The target is a DUF6894 family protein from Qipengyuania: MDTSMPRYFFDLHDNFTETDDLGTELLDDPAARIAAVQFAGEVLKNEPEILEVGTLQIDARDTEGNILFTVDIRLKDRR

The starting binder is a nanobody: QVQLVESGGGLVQAGGSLRLSCAASGITFSYYDMGWYRQAPGKERELVAGIEAFSGSTYYADSVKGRFTISRDNAKNTVYLQMNSLKPEDTAVYYCAARFLGGGILIYWGQGTQVTVSS

The two are predicted to dock like this:
């Protein structure tokens, strides 16, 4: 069995939690960080209003369920 | 706008071959895991084959292993399904799917192409 690329899971938290049960093989942790940022960008592109009710949070998990890092995005109204 | 357009379906005799194509637009294709699903009348949609964006790892339903081959050409934004040794049980609408991380949150579907395998 060849396990040359680690598998990462990216959970989305806004008003709801969308758990990633499929995962994606990526080269390493630096690649997973870039992918998480790109994932957040795609979510914002498809649903730009998502930040009006809160923040957008993406947790990157390993195969053991450990959260390795989080991308946290908020829109701050400064009125 | 994201579009996935399947082609290559049709009527074929059992034992024959077909090659499906799915051309993608509106996405950064090289970042998307691509897959083929199928749905026969009265049945749930099932995964047939998948190919991961970065690793190139492929996955197949047991019912098609050894007969179907998934491949991708990132330069043409296209995923393919080579279907050999077709059986009447393979008759279904075949759907192309593109998934970008997060499980099913960002998944795009094609409109489907009919494959009919006659005895």
């Amino acid at each position: 069995m060849d396990t040359s690329m680690p598998r990462y899971f990216f959970d989305l938290h806004d008003n709801f939690t969308e758990t990633d049960d499929l995962g994606t093989e990526l080269l390493d942790d630096p690649a997973a960080r870039i992918a998480a940022v790109q994932f957040a960008g795609e979510v914002l592109k498809n649903e730009p209003e998502i930040l009006e009710v809160g923040t957008l949070q993406i947790d990157a998990r390993d195969t053991e369920g450990n959260i390795l890092f989080t991308v946290d995005i908020r829109l701050k109204d400064r009125r | 706008q994201v579009q996935l357009v399947e082609s290559g379906g049709g009527l074929v005799q059992a034992g024959g071959s077909l090659r499906l194509s799915c051309a993608a637009s509106g996405i950064t294709f090289s970042y998307y895991d691509m897959g083929w699903y199928r749905q026969a009348p009265g049945k749930e949609r099932e995964l047939v084959a998948g190919i991961e964006a970065f690793s190139g790892s492929t996955y197949y339903a047991d019912s098609v292993k050894g007969r179907f081959t998934i491949s991708r050409d990132n330069a043409k934004n296209t995923v393919y399904l080579q279907m050999n040794s077709l059986k009447p049980e393979d008759t279904a609408v075949y759907y192309c799917a593109a998934r970008f991380l997060g499980g099913g949150i960002l998944i795009y579907w094609g409109q489907g192409t009919q494959v009919t395998v006659s005895s």

The binder covers a helical face of the target, including Q38, F39 and E42, and a nearby loop running through L22, T24, E25 and L26. Its CDR1 meets the helix, CDR2 meets the loop and target R7, and CDR3 spans helix and loop. Numbering is sequential along each chain and follows no antibody scheme.

All structures and binding outcomes here are computational predictions, and none has been measured. Each candidate adds substitutions to the baseline, the best design so far, and is compared with it.

## Candidate 1: F54H+I105V

Binder F54, in CDR2, rests against target L26, while I105, in CDR3, lies against target L12, E18 and F39. The candidate is predicted to bind better and becomes the baseline.

H54 still meets L26, and the shorter V105 keeps E18 and F39 but leaves L12. Binder E52 gains a hydrogen bond and packing with target T24. The smaller side chains may let the loops settle closer, though neither can be credited alone.

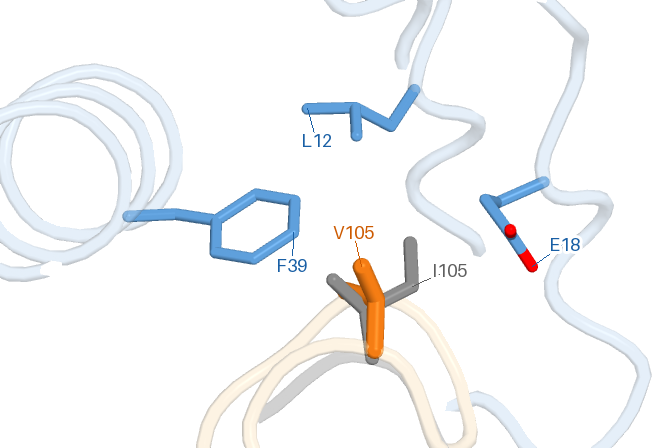
I105V beside target L12, E18 and F39, with the old side chain gray, the new one orange and target residues blue. In every panel, a dashed line is a polar contact in that particular model; the description keeps to bonds found in a majority of the models.

## Candidate 2: L101G+G103V

In CDR3, L101 nestles among target F10, T24, A35 and F39, and the backbone of G103 hydrogen-bonds to target D20. This pair ranks far lower and is dropped.

No reliable binding arrangement emerges. Removing leucine takes away hydrophobic contact, while a branched valine may restrict a backbone that needs glycine's freedom. Either could contribute.

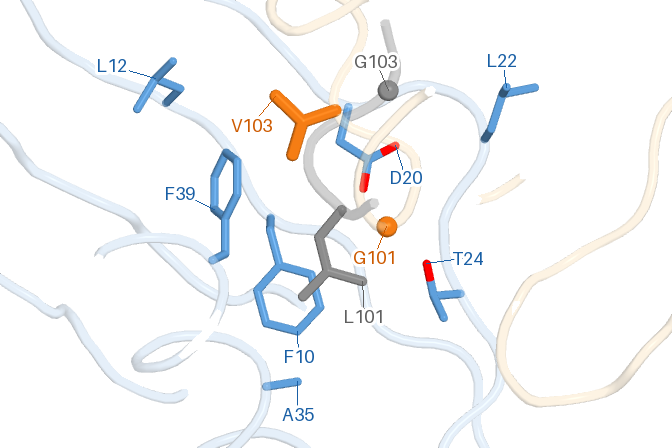
L101G+G103V with target F10, L12, D20, L22, T24, A35 and F39.

## Candidate 3: Y31F+L101G

Y31, in CDR1, leans on target Q38, and L101 sits against target F10, T24, A35 and F39. The substitutions are expected to hurt, so the baseline stays.

F31 reaches both Q38 and target E42, but G101 only grazes F39. Binder D33 and E52 lose their hydrogen bonds to T24. In this setting, the added helix contact apparently fails to offset these losses.

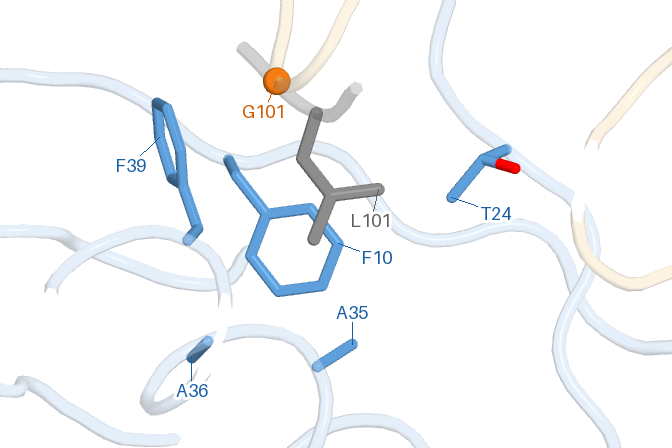
L101G with target F10, T24, A35, A36 and F39.

## Candidate 4: G102A+L106T

CDR3's G102 skims target F10, D20 and F39, while L106 lies along the target helix at F39, E42, V43 and N46. Predicted binding is much worse, and neither substitution is kept.

A102 touches F39, but T106 retains only F39, and binder G103 loses its bond to D20. Threonine is probably too short and polar to replace leucine here, and alanine's methyl group may disturb the loop.

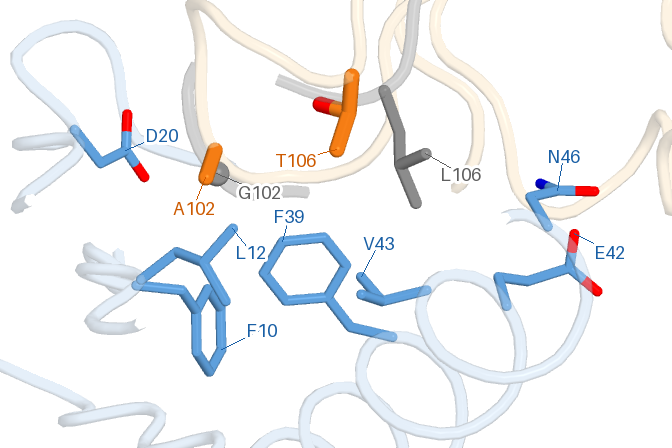
L106T and G102A with target F10, L12, D20, F39, E42, V43 and N46.

## Candidate 5: H54F+R99D

H54 contacts target L26. R99, in CDR3, lies against target L22 and hydrogen-bonds to the backbone of target G23. The candidate ranks lower and is set aside.

F54 keeps L26, but D99 finds no stable partner. CDR1 gains helix contacts, while binder D33 and E52 let go of target T24. Aspartate lacks arginine's reach and brings negative charge toward an acidic loop, which may explain the decline.

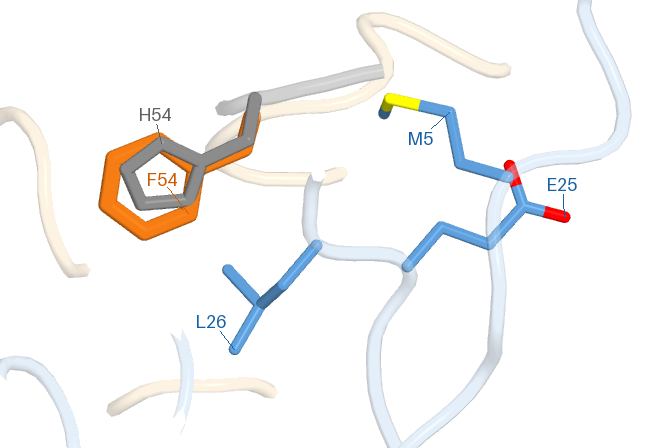
H54F near target M5, E25 and L26.

## Candidate 6: E52H+V105M

E52, in CDR2, forms a salt bridge with target R7 and hydrogen-bonds to target T24 and the E25 backbone, despite E25's like charge. V105 touches target E18 and F39. The pair is predicted to bind far worse and is discarded.

The model cannot place this binder with confidence. Histidine cannot supply the negative charge that pairs with R7, and methionine may be too long for valine's space.

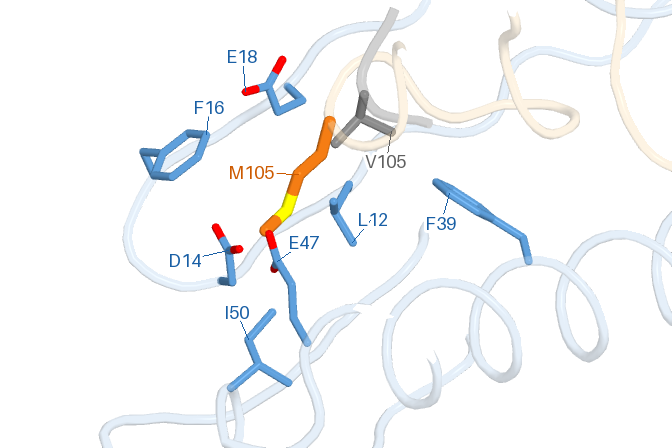
V105M with target L12, D14, F16, E18, F39, E47 and I50.

## Candidate 7: G102I+V105L

G102 lies lightly against target F10, D20 and F39, and V105 contacts target E18 and F39. With a much lower ranking, this candidate leaves the baseline unchanged.

Its placement on the target is uncertain. Both substitutions add bulk to CDR3, and crowding at 102 would fit the result with alanine in candidate 4.

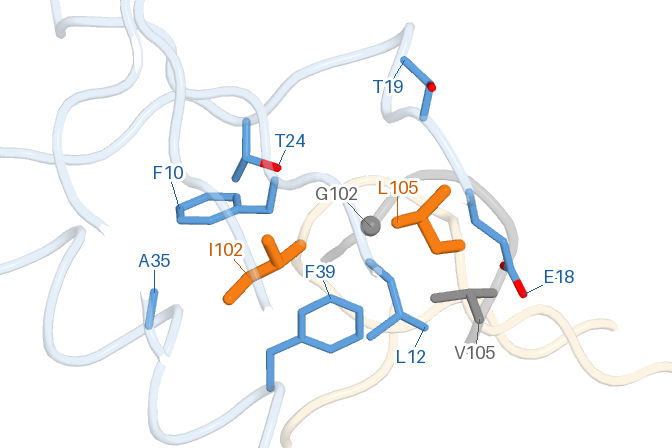
V105L and G102I with target F10, L12, E18, T19, T24, A35 and F39.

## Candidate 8: R99Y+G102E

R99 engages target L22 and the G23 backbone, while G102 brushes target F10, D20 and F39. These substitutions are expected to hurt badly and are not retained.

No dependable complex is predicted. Glutamate would put both bulk and negative charge near D20, and a rigid tyrosine may be unable to follow arginine's path along the target loop.

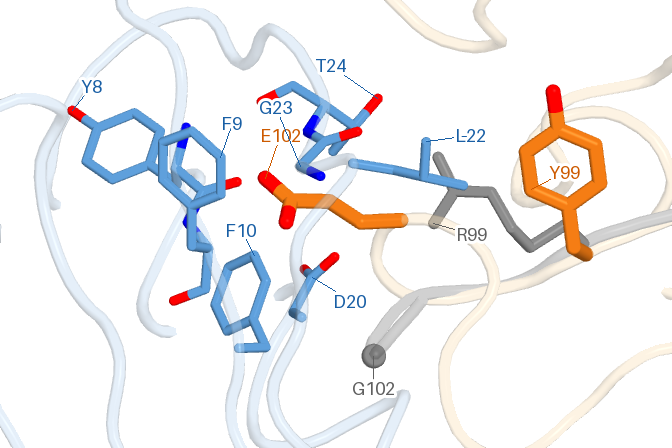
G102E and R99Y, laid onto the earlier design's pose, with target Y8, F9, F10, D20, L22, G23 and T24.

## Candidate 9: H54F+L101F

H54 sits on target L26, and L101 occupies the space between target F10, T24, A35 and F39. The candidate ranks far lower, so the baseline holds.

The prediction settles on no trustworthy arrangement. Phenylalanine suits hydrophobic surroundings chemically, but its ring may be too large at 101. The loss of H54 could also contribute.

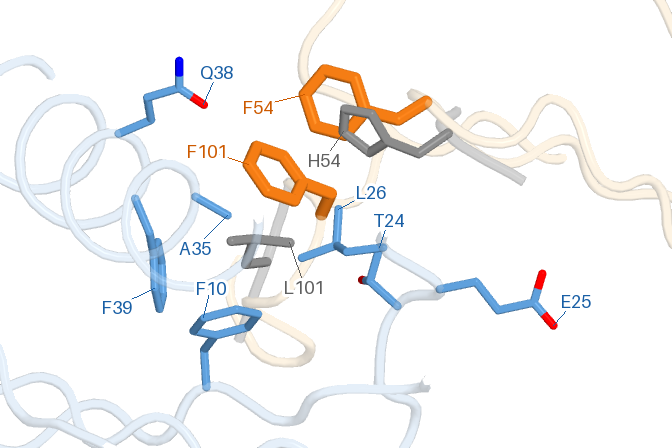
L101F and H54F with target F10, T24, E25, L26, A35, Q38 and F39.

## Candidate 10: G103N+Y108A

Both CDR3 residues make hydrogen bonds, G103 through its backbone to target D20 and Y108 to target N46. The pair is predicted to bind worse and is left behind.

N103 touches D20 and bonds to the backbones of target T19 and D21, but A108 loses steady contact. Binder D33 and E52 also release target T24. New hydrogen bonds seem not to repay those given up elsewhere.

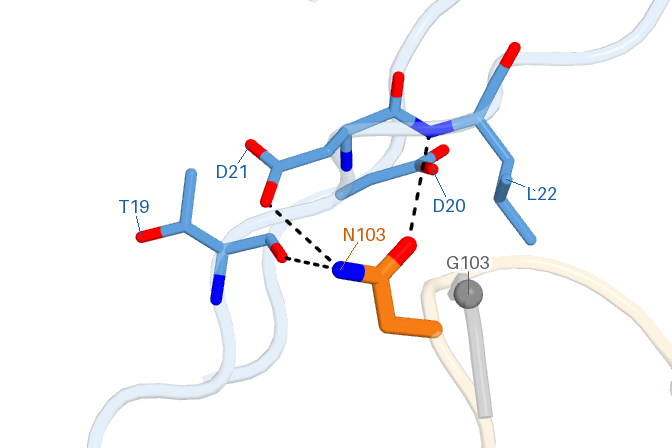
G103N beside target T19, D20, D21 and L22.

## Candidate 11: G26I+S57Q

Binder G26, in CDR1, has no lasting target contact, while S57, in CDR2, hydrogen-bonds to target E25. Predicted binding is far worse, and the baseline remains.

No convincing docked structure results. Glutamine can donate a hydrogen bond but may overshoot a partner within serine's reach. Isoleucine could also reshape CDR1 without touching the target.

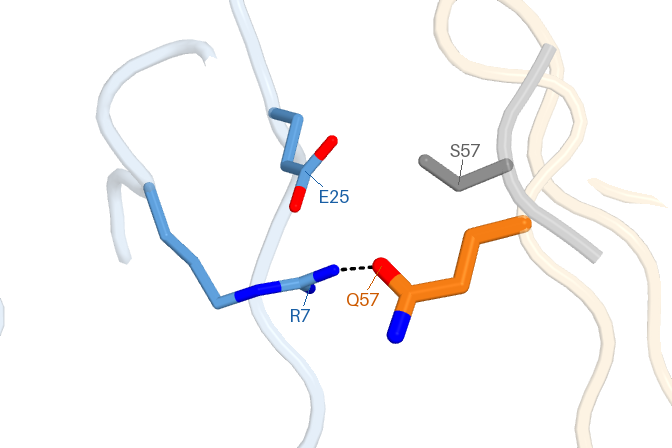
S57Q near target R7 and E25.

## Candidate 12: G104D+I107L

Neither G104 nor I107, both in CDR3, is in steady contact with the target. The candidate ranks higher and becomes the new baseline.

D104 and L107 make no stable contacts either, but the binder shifts. Its T28 hydrogen-bonds to target E42, which Y31 now also touches. Meanwhile, binder E52 loses its salt bridge to target R7, and D33 and E52 lose their bonds to target T24. The contacts do not clearly explain the gain, which may come from a change in CDR3's shape.

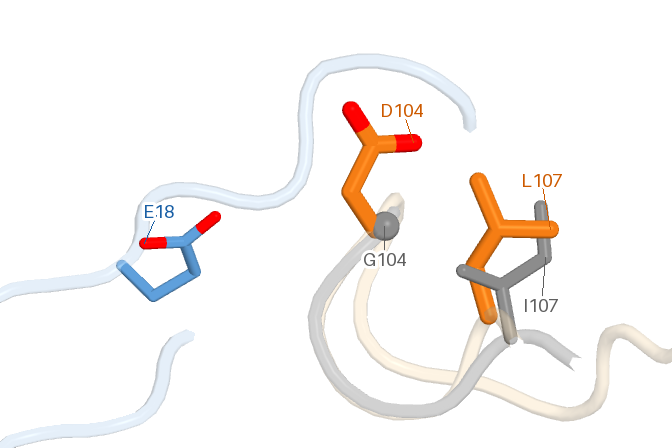
G104D+I107L near target E18.

## Candidate 13: Y31F+L101G

Y31 now lies against target Q38 and E42, while L101 contacts target F10, T24, A35 and F39. On this baseline the pair is expected to help, and both substitutions are carried forward.

F31 keeps its helix contacts, and G101 only skims target F10, D20 and F39. Binder E52 regains R7, and D33 and E52 bond to T24 again, although binder G103 leaves D20 and V105 leaves target E18.

The same pair ranked lower in candidate 3, so its effect depends on G104D+I107L. Perhaps the altered CDR3 can draw closer without leucine's bulk. A substitution is worth retesting once its neighbors change.

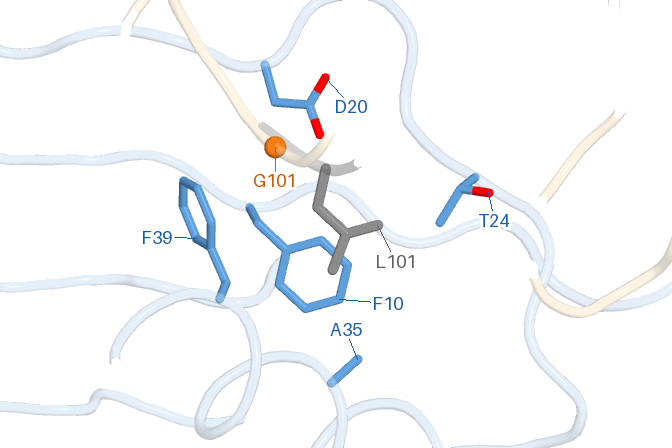
L101G with target F10, D20, T24, A35 and F39.

## Candidate 14: F31S+S55R

F31 covers target Q38 and E42. S55, in CDR2, touches target M5 and hydrogen-bonds to target E25. The candidate is predicted to bind much worse and is dropped.

Its position on the target cannot be resolved. Serine gives up the ring's broad surface at 31, and arginine, though opposite in charge to E25, may not fit at 55.

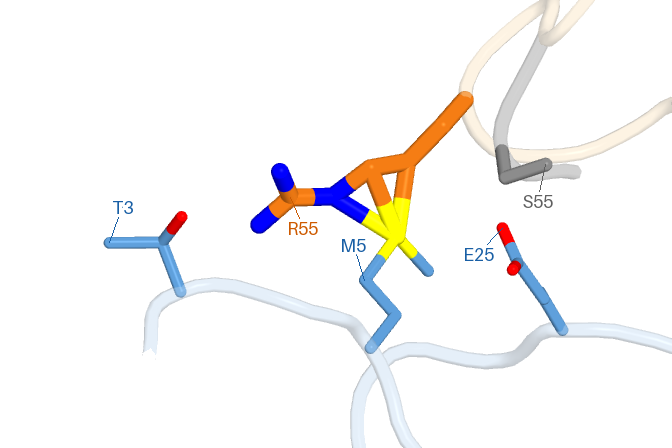
S55R near target T3, M5 and E25.

## Candidate 15: F31R+H54Y

F31 rests on target Q38 and E42, and H54 on target L26. This combination ranks far lower and does not replace the baseline.

The predicted docking is unreliable. Arginine might pair with E42, but a flat ring probably suits this helix surface better. The larger tyrosine at 54 may add strain.

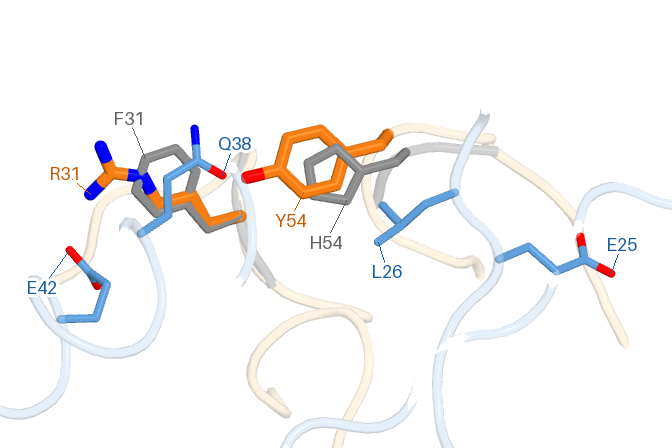
F31R+H54Y, laid onto the earlier design's pose, with target E25, L26, Q38 and E42.

## Candidate 16: S55D+S57E

Both serines hydrogen-bond to target E25, and S55 also touches target M5. The substitutions are expected to hurt greatly, and the serines stay.

Neither D55 nor E57 holds a target contact. Binder E52 loses target R7, and D33 and E52 lose their bonds to target T24, despite added CDR3 contacts with target D20 and E18. Replacing hydrogen-bond donors with acids probably repels CDR2 from E25.

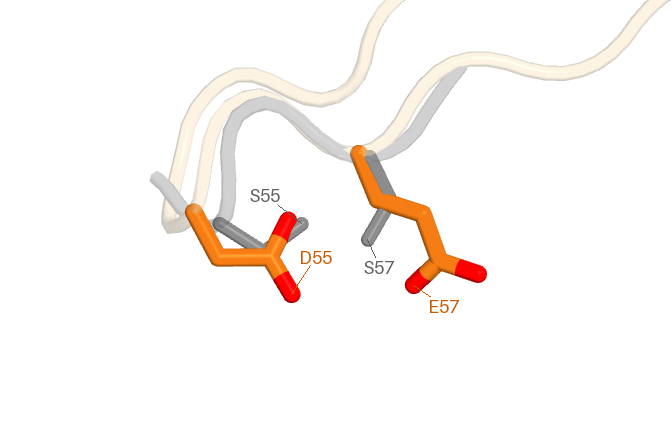
S55D+S57E, with the old binder laid onto the new pose and no target residue close enough to draw.

## Candidate 17: F31Y+R99D

F31 contacts target Q38 and E42, and R99 lies along target L22. Binding is predicted to be far worse, so the baseline stands.

Y31 preserves both helix contacts, whereas D99 scarcely reaches L22 and binder E52 packs less against target T24. As in candidate 5, a short acid at 99 is a plausible cause, though the substitution is not isolated.

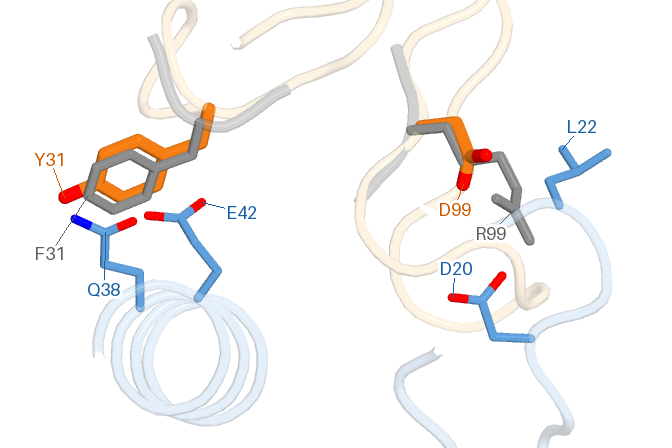
F31Y+R99D with target D20, L22, Q38 and E42.

## Candidate 18: H54F+G101F

H54 meets target L26, while G101 just brushes target F10, D20 and F39. The candidate ranks much lower and is discarded.

F54 keeps L26, and F101 presses against target F10, T24, A35 and F39. However, binder F31 loses target E42, and D33 and E52 lose their bonds to T24. The ring at 101 may act as a wedge, gaining local contact while displacing other parts of the interface.

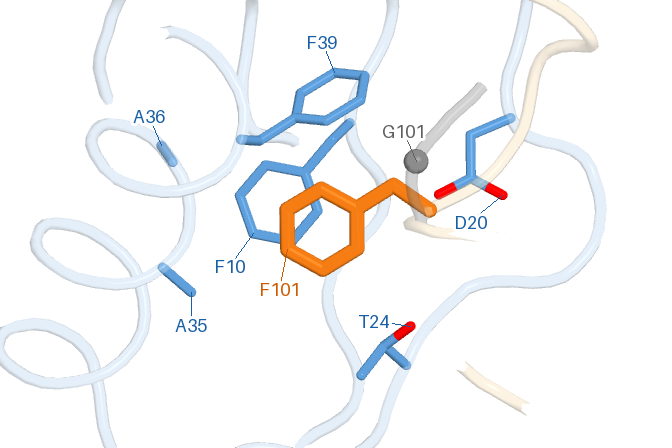
G101F with target F10, D20, T24, A35, A36 and F39.

## Candidate 19: D33Y+H54F

D33, in CDR1, hydrogen-bonds to target T24, and H54 touches target L26. The candidate ranks about level with the baseline, which is retained.

Y33 meets target L22, F54 spans T24 and L26, and binder R99 forms a salt bridge with target D21. Binder E52 leaves T24 and packs against target E25. These exchanges seem to balance, suggesting that H54F need not be costly in every setting.

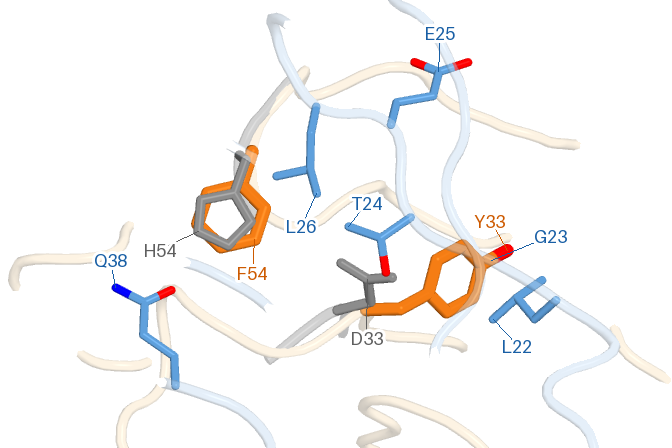
H54F and D33Y with target L22, G23, T24, E25, L26 and Q38.

## The resulting design

The best design is candidate 13, carrying Y31F+F54H+L101G+G104D+I105V+I107L. It ranks far higher than the starting nanobody, and its interface is predicted with confidence.

Its sequence is: QVQLVESGGGLVQAGGSLRLSCAASGITFSFYDMGWYRQAPGKERELVAGIEAHSGSTYYADSVKGRFTISRDNAKNTVYLQMNSLKPEDTAVYYCAARFGGGDVLLYWGQGTQVTVSS

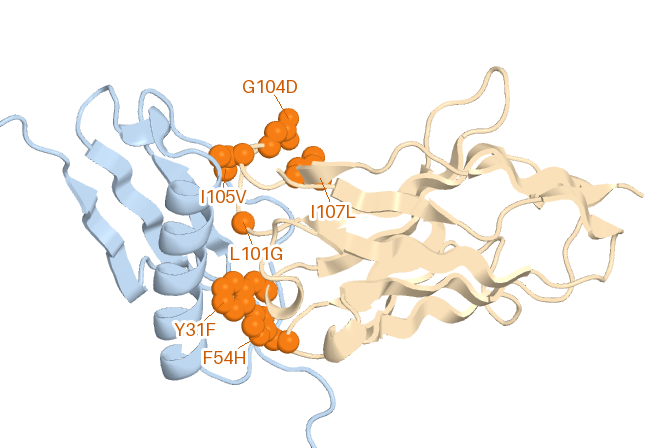
The final complex, with the target pale blue, the binder pale orange and side chains that differ from the start as orange spheres.

## What this target wants from a binder

Along the target helix, the predictions favor aromatic and hydrophobic side chains: binder F31 on Q38 and E42, with F100, V105 and L106 around F39. Binder T28, Y32 and Y108 add hydrogen bonds to target E42 and N46.

At the target loop, they favor small hydrogen-bond donors, binder S55 and S57, facing E25. Binder E52 supplies the acid for target R7 and joins D33 in bonding to target T24. A modest ring at binder 54 covers target L26, and the long R99 reaches target L22.

In CDR3, they favor little bulk at 101 to 103, where G102 makes a backbone-to-backbone hydrogen bond with target F10. Glycine at 101 is favored only alongside F31, D104 and L107.

The predictions argue against acids at binder 55, 57 and 99, phenylalanine at 101, any tested side chain at 102, and losing the ring at 31 or the leucine at 106. Because substitutions come in pairs, these preferences are inferences about single positions, and each may change with the surrounding sequence.